# Shaping a nanobody against acyl-[acyl-carrier-protein]-UDP-N-acetylglucosamine O-acyltransferase

The surface this nanobody covers is a spread of loops, mixing hydrophobic and polar side chains, beside a helix bearing two arginines. It belongs to the acyl-[acyl-carrier-protein]-UDP-N-acetylglucosamine O-acyltransferase of Bacteroidota. All structures and outcomes here are computed predictions, untested by experiment.

Target sequence: MISNQAYIHPDAKLGKNVTVEPFAYIAGDVVIGDDCWIGPGAVIHDGARIGKGCKIHTAASIACTPQDLKFVGEKTTAEIGDYNEIRECVTISRGTASRGKTVVGSHNLIMAYVHIAHDDVVGSHCVMANRVSLAGEVEVGDWAVIGGHVAVHQWTRIGEHTMIQGGALVGKDIPPFITVSNNDPVRFACVNRVGLSRRGFTPETISQIHDACRILFQSGLNYLNGCEEVEKQIPQSPERDRLIRFIRESQRGIIKPYSQSNEKDE

Starting nanobody: EVQLVESGGGLVQPGGSLTLSCAASGSSDIIFEMAWYRQAPGKKRELVAGIFLHGLPIYMDSVKGRFTISRDNAKNSVYLQMNSLRAEDTAVYYCAALTLARMDLEYWGQGTLVTVSS

The predicted pose of the binder on its target:
């Protein structure tokens, strides 16, 4: 059902069974897939490409103008996949000349007041709690769970199957499969065993990831030497190779390794 | 502190059906994922199904098409509809939950026994 109190530009392309609540605004260069719900007062700007089954809540702003000072009105997109829950007052900027687009995958829970900036690439099955803020050109891998009030620096990469403690200020890349603390700077805490288990990783695979992470984050080796040691000691697997590749390809550097408090440092 | 209470277990014949329920209480925090695990005698606890706050389900391969997980966010409850039950589904079924404030801490129920036997 489409409210007569909503504005929908004639050029907008809406799929079947789309619900549009009162006071929603939908611009002309917009595609919205089947079965979406567009909540009261949501604004869908030019450049929005939204898949099927999404819920876009009150006062969310999709494909809004990038906050990057170099943006001069380029025709860019915000491309959002299927079955996303985008809660109240979320802002998702469209891209700049850098990537041409902002990308959000499918099956994400994006909670109130989250900001996804220009040219970000967010995977699928992610959870972003209230007031997570991604700066521009951030990458977030599949199944990442990001706690409330986490802020992520521009160009940072967050690997798949990660858990980030609320309140963290993330300035360095976070490898896949791990849980990180909200220390300043952010540090490795442990392997994300619960998340991996719930995604069907076997105990054997999780143990192998744990052993690799012990070498990488808990041995005192620098990360490049740690990668070499992992290749020597840990049987090859997609997960092992993913950790090594992620670390070797990092441009911003990797978060700090595990650090243990002692009695004197209370 | 989150408390999880399972119910609905029991004895059922092969091919039969059961519905398990799990109610969460005592949490002022958002429970972003709930799951069912099971443990058969002599085996390790294994995931059966999980579900996010926004309703996305995940199933192990052996139960796909037979089991359906759902949740009622207003009641903080999760349900597991088990159809076409087989002897290998015999296990203690446990409810588990993760909250947004304590994503590092998994809460568990006490378990409910499901026995599939002629």
């Amino acid at each position: 059902m489409i409210s007569n109190q909503a504005y929908i530009h004639p050029d907008a392309k809406l799929g079947k069974n789309v619900t549009v609540e009162p006071f929603a605004y939908i611009a002309g260069d917009v595609v919205i897939g089947d079965d979406c719900w567009i909540g009261p007062g949501a604004v869908i700007h030019d450049g929005a490409r939204i898949g099927k089954g999404c819920k876009i809540h009150t006062a969310a702003s999709i494909a809004c103008t990038p906050q990057d000072l170099k943006f001069v009105g380029e025709k860019t997109t915000a491309e959002i996949g299927d079955y996303n829950e985008i809660r109240e007052c979320v802002t998702i900027s469209r891209g700049t000349a850098s990537r041409g687009k902002t990308v959000v995958g499918s099956h994400n829970l994006i909670m109130a007041y989250v900001h996804i900036a220009h040219d970000d690439v967010v995977g699928s099955h992610c959870v972003m709690a209230n007031r997570v803020s991604l700066a521009g050109e951030v990458e977030v891998g599949d199944w990442a769970v990001i706690g409330g009030h986490v802020a992520v620096h521009q160009w940072t990469r967050i690997g798949e199957h990660t858990m980030i403690q609320g309140g963290a200020l993330v300035g360095k890349d976070i490898p896949p499969f791990i849980t990180v603390s909200n220390n300043d700077p952010v540090r490795f805490a442990c392997v994300n065993r619960v998340g991996l288990s719930r995604r069907g990783f076997t105990p054997e695979t999780i143990s192998q990831i744990h052993d690799a992470c012990r070498i990488l984050f808990q041995s005192g080796l620098n990360y490049l030497n740690g990668c070499e040691e992992v290749e020597k000691q840990i049987p090859q697997s997609p997960e092992r190779d993913r950790l090594i590749r992620f670390i070797r390809e990092s441009q911003r550097g990797i978060i700090k390794p595990y650090s243990q408090s002692n009695e004197k440092d209370e | 502190e989150v408390q999880l209470v399972e119910s609905g277990g029991g004895l059922v014949q092969p091919g039969g059906s059961l519905t398990l329920s799990c109610a969460a209480s005592g949490s002022s925090d958002i429970i972003f994922e709930m799951a069912w695990y099971r443990q058969a005698p002599g085996k390790k606890r294994e995931l059966v199904a999980g579900i996010f706050l926004h309703g996305l389900p995940i199933y192990m391969d052996s139960v796909k098409g037979r089991f359906t997980i759902s949740r009622d966010n207003a009641k903080n409850s999760v349900y597991l509809q088990m159809n076409s039950l087989r002897a290998e589904d015999t296990a203690v079924y446990y409810c588990a939950a993760l909250t947004l404030a304590r994503m590092d801490l998994e809460y568990w129920g006490q378990g409910t026994l499901v026995t599939v036997s002629s």

Numbering runs sequentially along each chain, with no antibody scheme. Every change is made in the nanobody.

## 1. Position 98

The first design puts tryptophan in place of Leu98, a CDR3 residue resting against Val194 and Arg198 of the target helix. Predicted affinity decreases, and no reliable pose emerges. The indole may be too bulky to sit where leucine does.

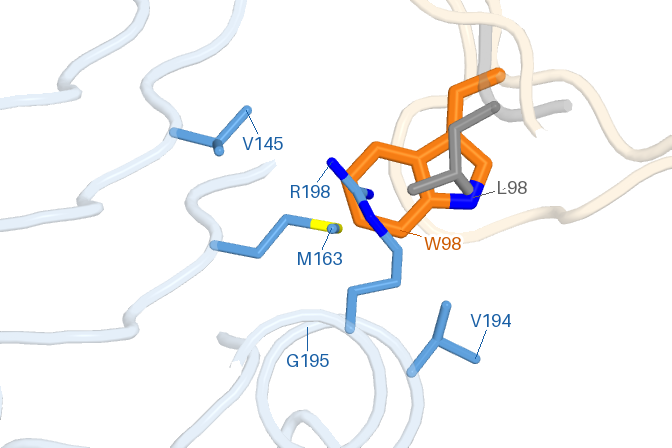
Tryptophan (orange) in place of Leu98 (gray), with target residues including Val194 and Arg198 in blue. Each close-up shows one of several predicted models, with close polar atoms joined by dashes; only those that persist from model to model count as bonds in the text.

## 2. Position 100

Arginine goes in place of Leu100, which lies against the target's Met111 and Ala129. This is predicted to be severely damaging. The binding geometry is uncertain, but a charged group probably suits this nonpolar patch poorly.

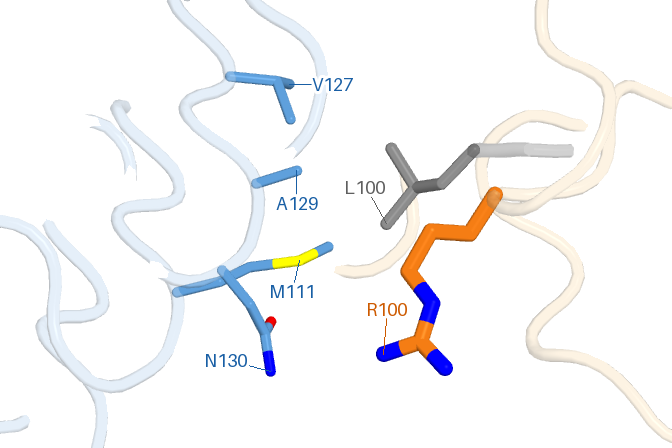
Arginine in place of Leu100, with target Met111 and Ala129.

## 3. Positions 96 and 98

Methionine in place of Ala96, which only grazes target Arg198, accompanies phenylalanine in place of Leu98 against the helix. The pair is predicted to diminish binding sharply. With no dependable pose, crowding around Arg198 is only a guess, and neither change can be singled out.

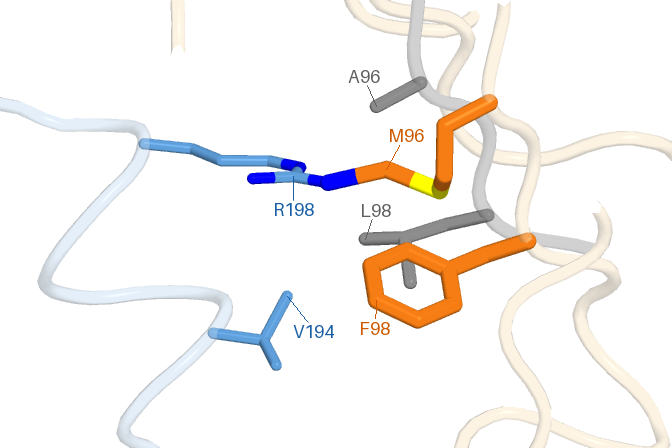
Methionine in place of Ala96 and phenylalanine in place of Leu98, with target Val194 and Arg198.

## 4. Positions 97 and 106

This design has lysine in place of Ala97 and tryptophan in place of Glu106, both in CDR3. The alanine hardly reaches target Arg198, whereas the glutamate forms a salt bridge with it and touches Val194. Predicted affinity falls steeply, and the model cannot place the nanobody confidently. Removing an acid while adding a base near an arginine is plausibly unfavorable.

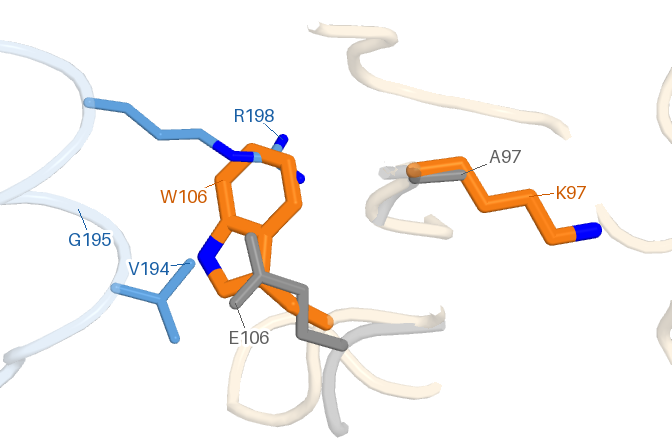
Lysine in place of Ala97 and tryptophan in place of Glu106, overlaid on the earlier pose with target Val194 and Arg198.

## 5. Position 32

In CDR1, valine stands in place of Phe32, which contacts the target's Val145. The change is predicted to be deleterious. Its contacts are unresolved, but valine may be too short to span the gap the ring fills.

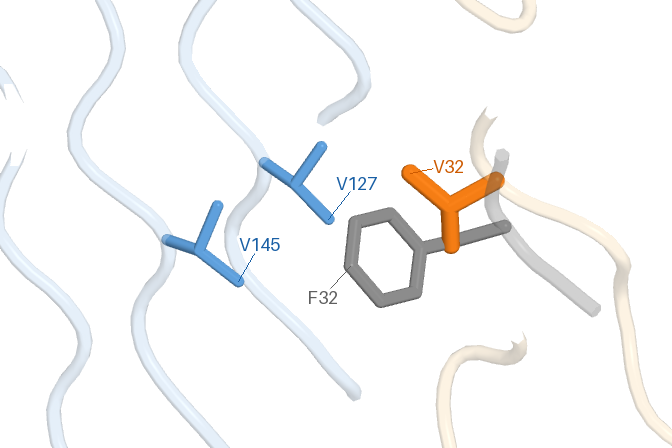
Valine in place of Phe32, with target Val127 and Val145.

## 6. Position 103

Next comes leucine in place of Met103, a CDR3 side chain lying across target Val145, Gly147, Met163, Ile164 and Gln165. Predicted affinity decreases, with no trustworthy pose. Branched leucine may follow this surface less well than flexible methionine.

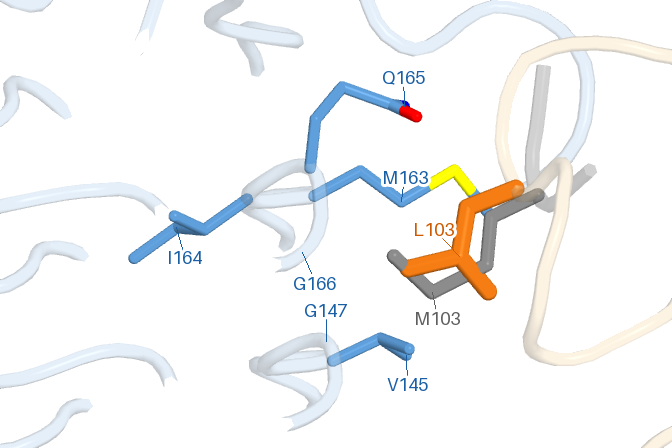
Leucine in place of Met103, with target Val145, Met163 and Gln165.

## 7. Positions 33 and 54

Tyrosine goes in place of both Glu33 and His54. The CDR1 glutamate pairs with target Arg198 and Arg199; the CDR2 histidine touches target Glu85, Asn108 and Leu109 and hydrogen-bonds to the His107 backbone. The result is predicted to be very damaging. No clear pose is available, and the lost salt bridges are one possible cause.

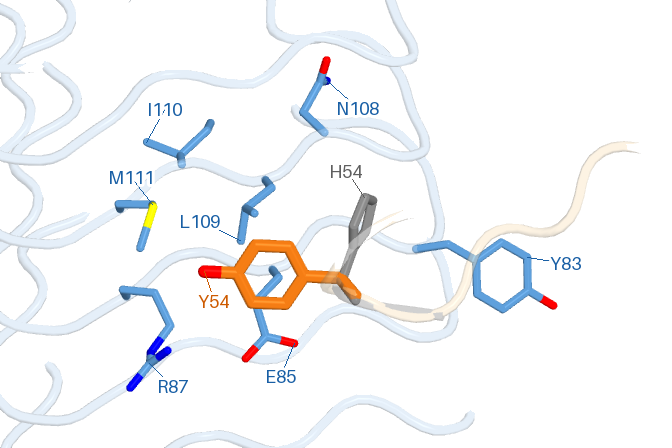
Tyrosine in place of His54, overlaid on the earlier pose with target Glu85, Asn108 and Leu109.

## 8. Position 56

Still on the starting sequence, this design puts tyrosine in place of Leu56, which meets target His107 and His125 from CDR2. It is predicted to boost binding and becomes the best design so far. Tyrosine keeps both partners, though the nanobody's His54 loses target Asn108. A flat ring probably fits the histidines better than leucine does.

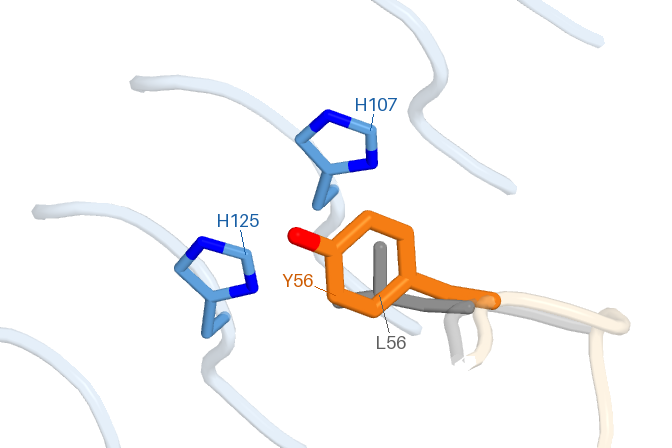
Tyrosine in place of Leu56, with target His107 and His125.

## 9. Positions 32 and 106

Leucine in place of Phe32, now touching target Val127 and Val145, comes with phenylalanine in place of Glu106, the partner of target Arg198 and Val194. Predicted affinity drops far below that of the best design so far. The pose is uncertain; losing the ring at 32, the salt bridge, or both could be responsible.

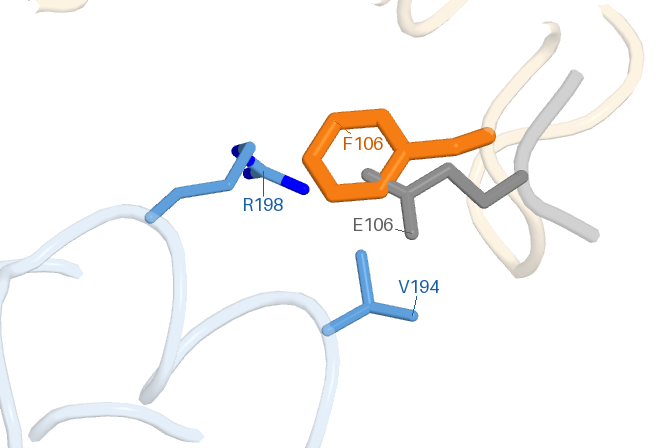
Phenylalanine in place of Glu106, with target Val194 and Arg198.

## 10. Positions 54 and 104

Here leucine is in place of His54 and arginine in place of Asp104. The histidine contacts target Glu85, Leu109 and the His107 backbone, while the CDR3 aspartate has no consistent partner. The combination is predicted to be advantageous, and both changes carry forward.

Leu54 keeps Glu85 and Leu109 without the hydrogen bond, and Arg104 reaches target Thr179. Elsewhere, framework Tyr37 gains a hydrogen bond to target Ser197, Ala35 meets target Arg198 and Tyr56 meets target Trp143, while Leu100 leaves target Ala129. The added contacts may outweigh the losses, though neither change is tested alone.

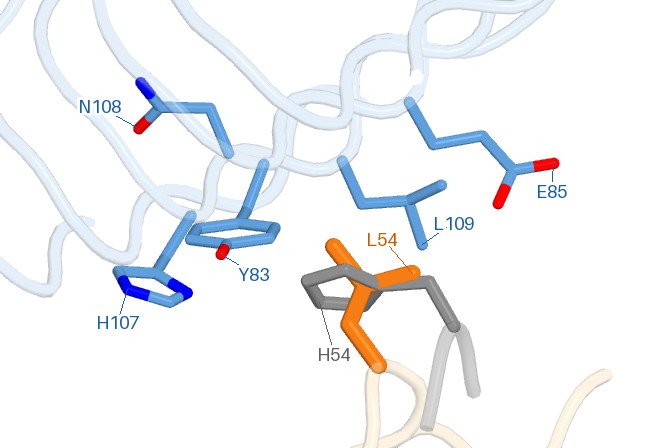
Leucine in place of His54, with target Glu85, His107 and Leu109.

## 11. Positions 52 and 56

CDR2 takes isoleucine in place of Phe52 and arginine in place of Tyr56. Both rings lean on target Trp143, with the first also touching Arg199 and the second His125. The design is predicted to be strongly deleterious and yields no convincing pose. Lost aromatic packing around the tryptophan is a reasonable suspicion.

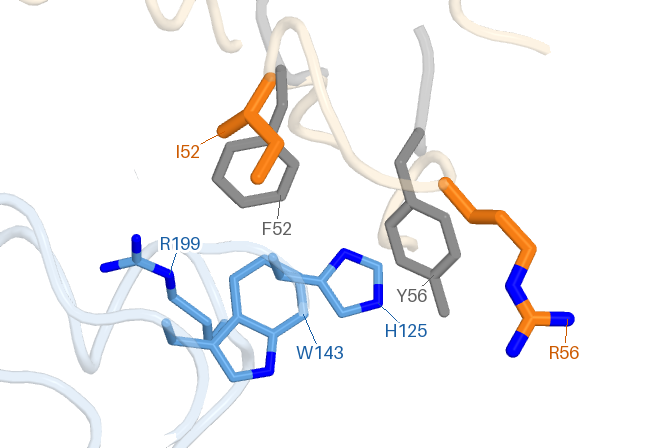
Isoleucine in place of Phe52 and arginine in place of Tyr56, overlaid on the earlier pose with target His125, Trp143 and Arg199.

## 12. Position 58

Glutamate goes in place of Ile58, a CDR2 residue nestled against target Trp143 and Arg199. This is predicted to diminish binding. The glutamate only brushes target Trp143 and Arg198, and the nanobody's Tyr37 loses its bond to target Ser197. Despite the nearby arginines, nonpolar packing seems more useful here than charge.

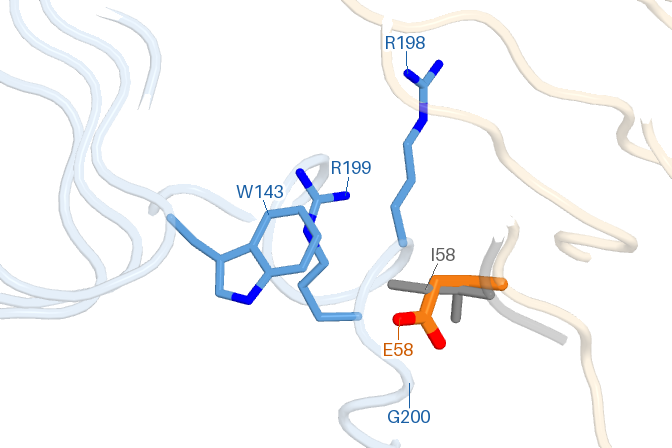
Glutamate in place of Ile58, with target Trp143, Arg198 and Arg199.

## 13. Positions 32 and 33

Tyrosine in place of Phe32, which sits on target Val145, joins aspartate in place of Glu33, which bridges both helix arginines. Predicted affinity increases greatly, making this the best design so far.

Tyr32 lies on target Val127, and Asp33 pairs with target Arg198 alone. The nanobody's Tyr37 now packs against and hydrogen-bonds to that arginine, and Arg104 adds target Met163. Meanwhile Ile30 loses target Met111, and Ala35 and Leu47 lose target Arg198. A better polar arrangement around Arg198 might explain the gain, but the contacts do not readily account for its size or separate the two changes.

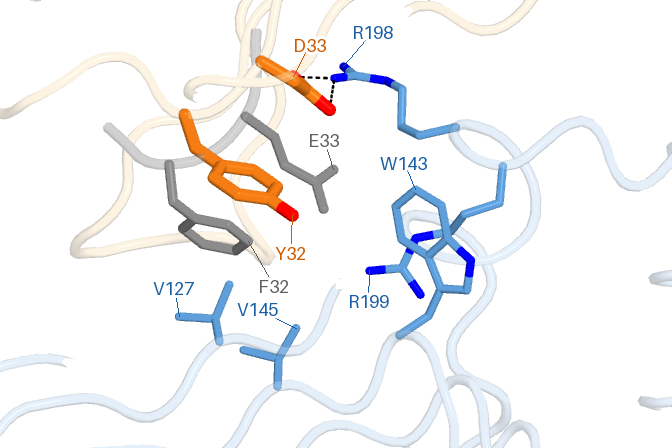
Tyrosine in place of Phe32 and aspartate in place of Glu33, with target Val127, Val145, Arg198 and Arg199.

## 14. Positions 56 and 100

This design has alanine in place of Tyr56, which covers target His107, His125 and Trp143, and tyrosine in place of Leu100, which touches target Leu109 and Met111. Together they are predicted to be highly damaging. Ala56 scarcely reaches the histidines, and framework Met60 loses target Gly200. Tyr100 keeps its partners and adds target Val127, which apparently cannot offset the lost packing.

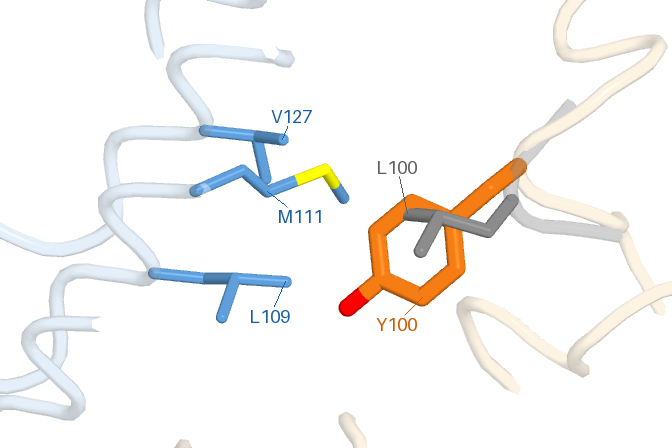
Tyrosine in place of Leu100, with target Leu109, Met111 and Val127.

## 15. Positions 33 and 52

Tryptophan in place of Asp33, the salt-bridge partner of target Arg198, is combined with tyrosine in place of Phe52, which contacts that arginine and Trp143. Predicted affinity decreases sharply. Trp33 rests against Arg198 without pairing its charge, and Tyr52 retains only Trp143. The nanobody's Tyr37 loses its hold on the helix, although Tyr32 gains target Leu109. Disruption of the polar network is the likely cost.

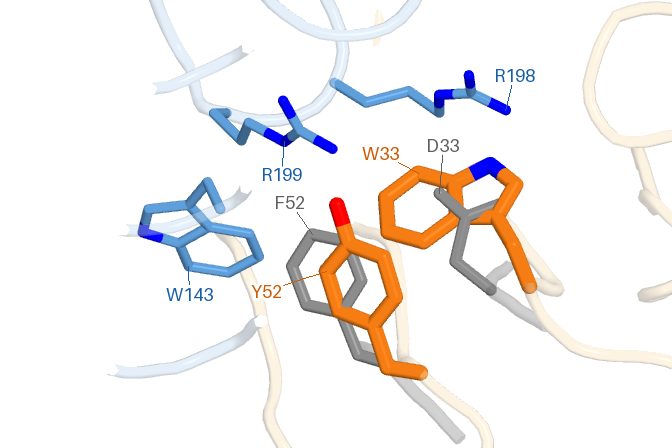
Tryptophan in place of Asp33 and tyrosine in place of Phe52, with target Trp143 and Arg198.

## 16. Positions 52 and 56

Leucine in place of Phe52 and valine in place of Tyr56 alter the two rings on target Trp143. A large decrease in affinity is predicted. Leu52 keeps Trp143 but loses target Arg198, Val56 keeps only the target histidines, and Met60 leaves target Gly200. Smaller aliphatic side chains seem unable to span the same surface.

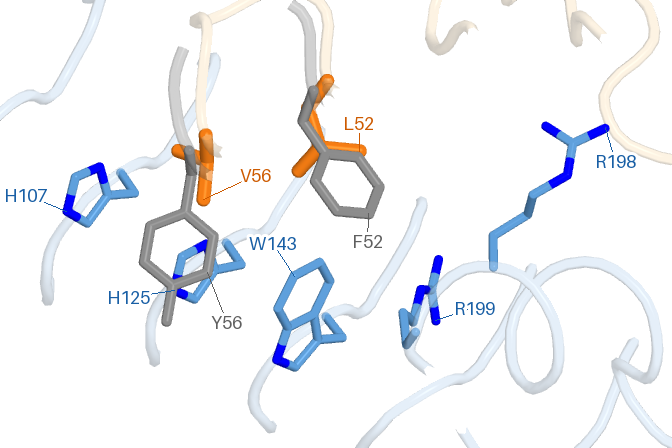
Leucine in place of Phe52 and valine in place of Tyr56, with target His107, His125, Trp143 and Arg198.

## 17. Positions 56 and 104

Valine in place of Tyr56, on the target's histidines and Trp143, now accompanies glycine in place of Arg104, which touches target Met163 and Thr179. The pair is predicted to be deleterious. Val56 loses Trp143, Gly104 merely skims target Met163 and Val194, and Met60 again loses target Gly200. The nanobody's Tyr32, Asp33 and Ala35 gain target Val145, Arg199 and Arg198 respectively, seemingly too little to compensate for two shortened side chains.

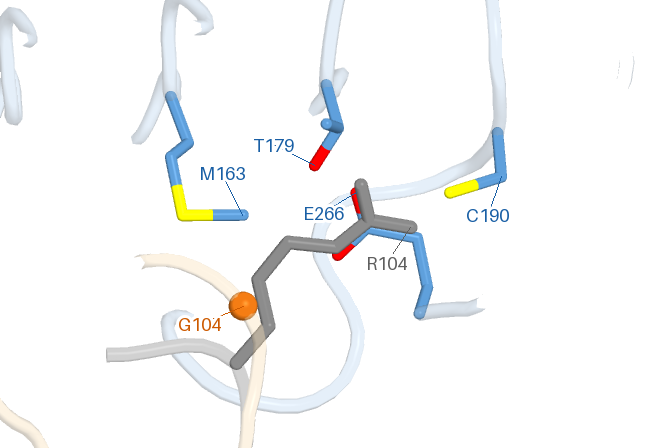
Glycine in place of Arg104, with target Met163 and Thr179.

## What this target wants

Design 13 ranks highest overall, with predicted binding far better than the start's and a confidently modelled interface. It carries Tyr32, Asp33, Leu54, Tyr56 and Arg104.

Final nanobody: EVQLVESGGGLVQPGGSLTLSCAASGSSDIIYDMAWYRQAPGKKRELVAGIFLLGYPIYMDSVKGRFTISRDNAKNSVYLQMNSLRAEDTAVYYCAALTLARMRLEYWGQGTLVTVSS

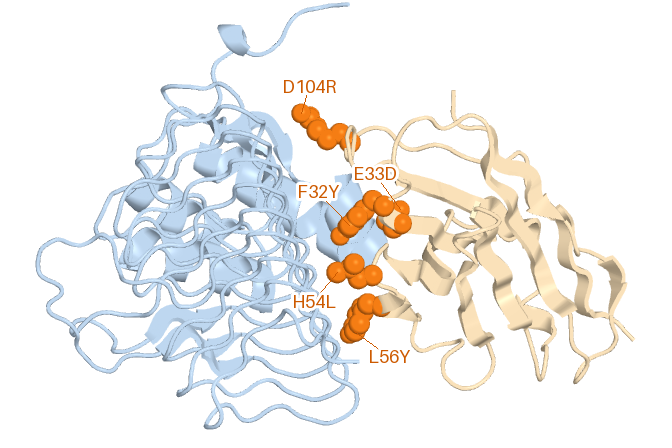
The final complex, with the target pale blue, the nanobody pale orange and side chains that differ from the start as orange spheres.

The predictions favor surrounding target Arg198 with acids at nanobody positions 33 and 106, a hydrogen-bonding Tyr37 and a modestly sized Leu98. Around target Trp143 and the neighboring histidines, they favor Phe52, Tyr56 and nonpolar Ile58. The hydrophobic loop surface appears to suit an aromatic ring at 32, leucine at 100 and flexible methionine at 103. Leu54 with Arg104, and Tyr32 with Asp33, are supported as pairs; only Tyr56 is predicted to be beneficial on its own.

The predictions disfavor bulky rings at 98, arginine at 100 and glutamate at 58. With less certainty, since these changes come in pairs, they also argue against removing either acid beside target Arg198 or trading the CDR2 rings for nonaromatic side chains.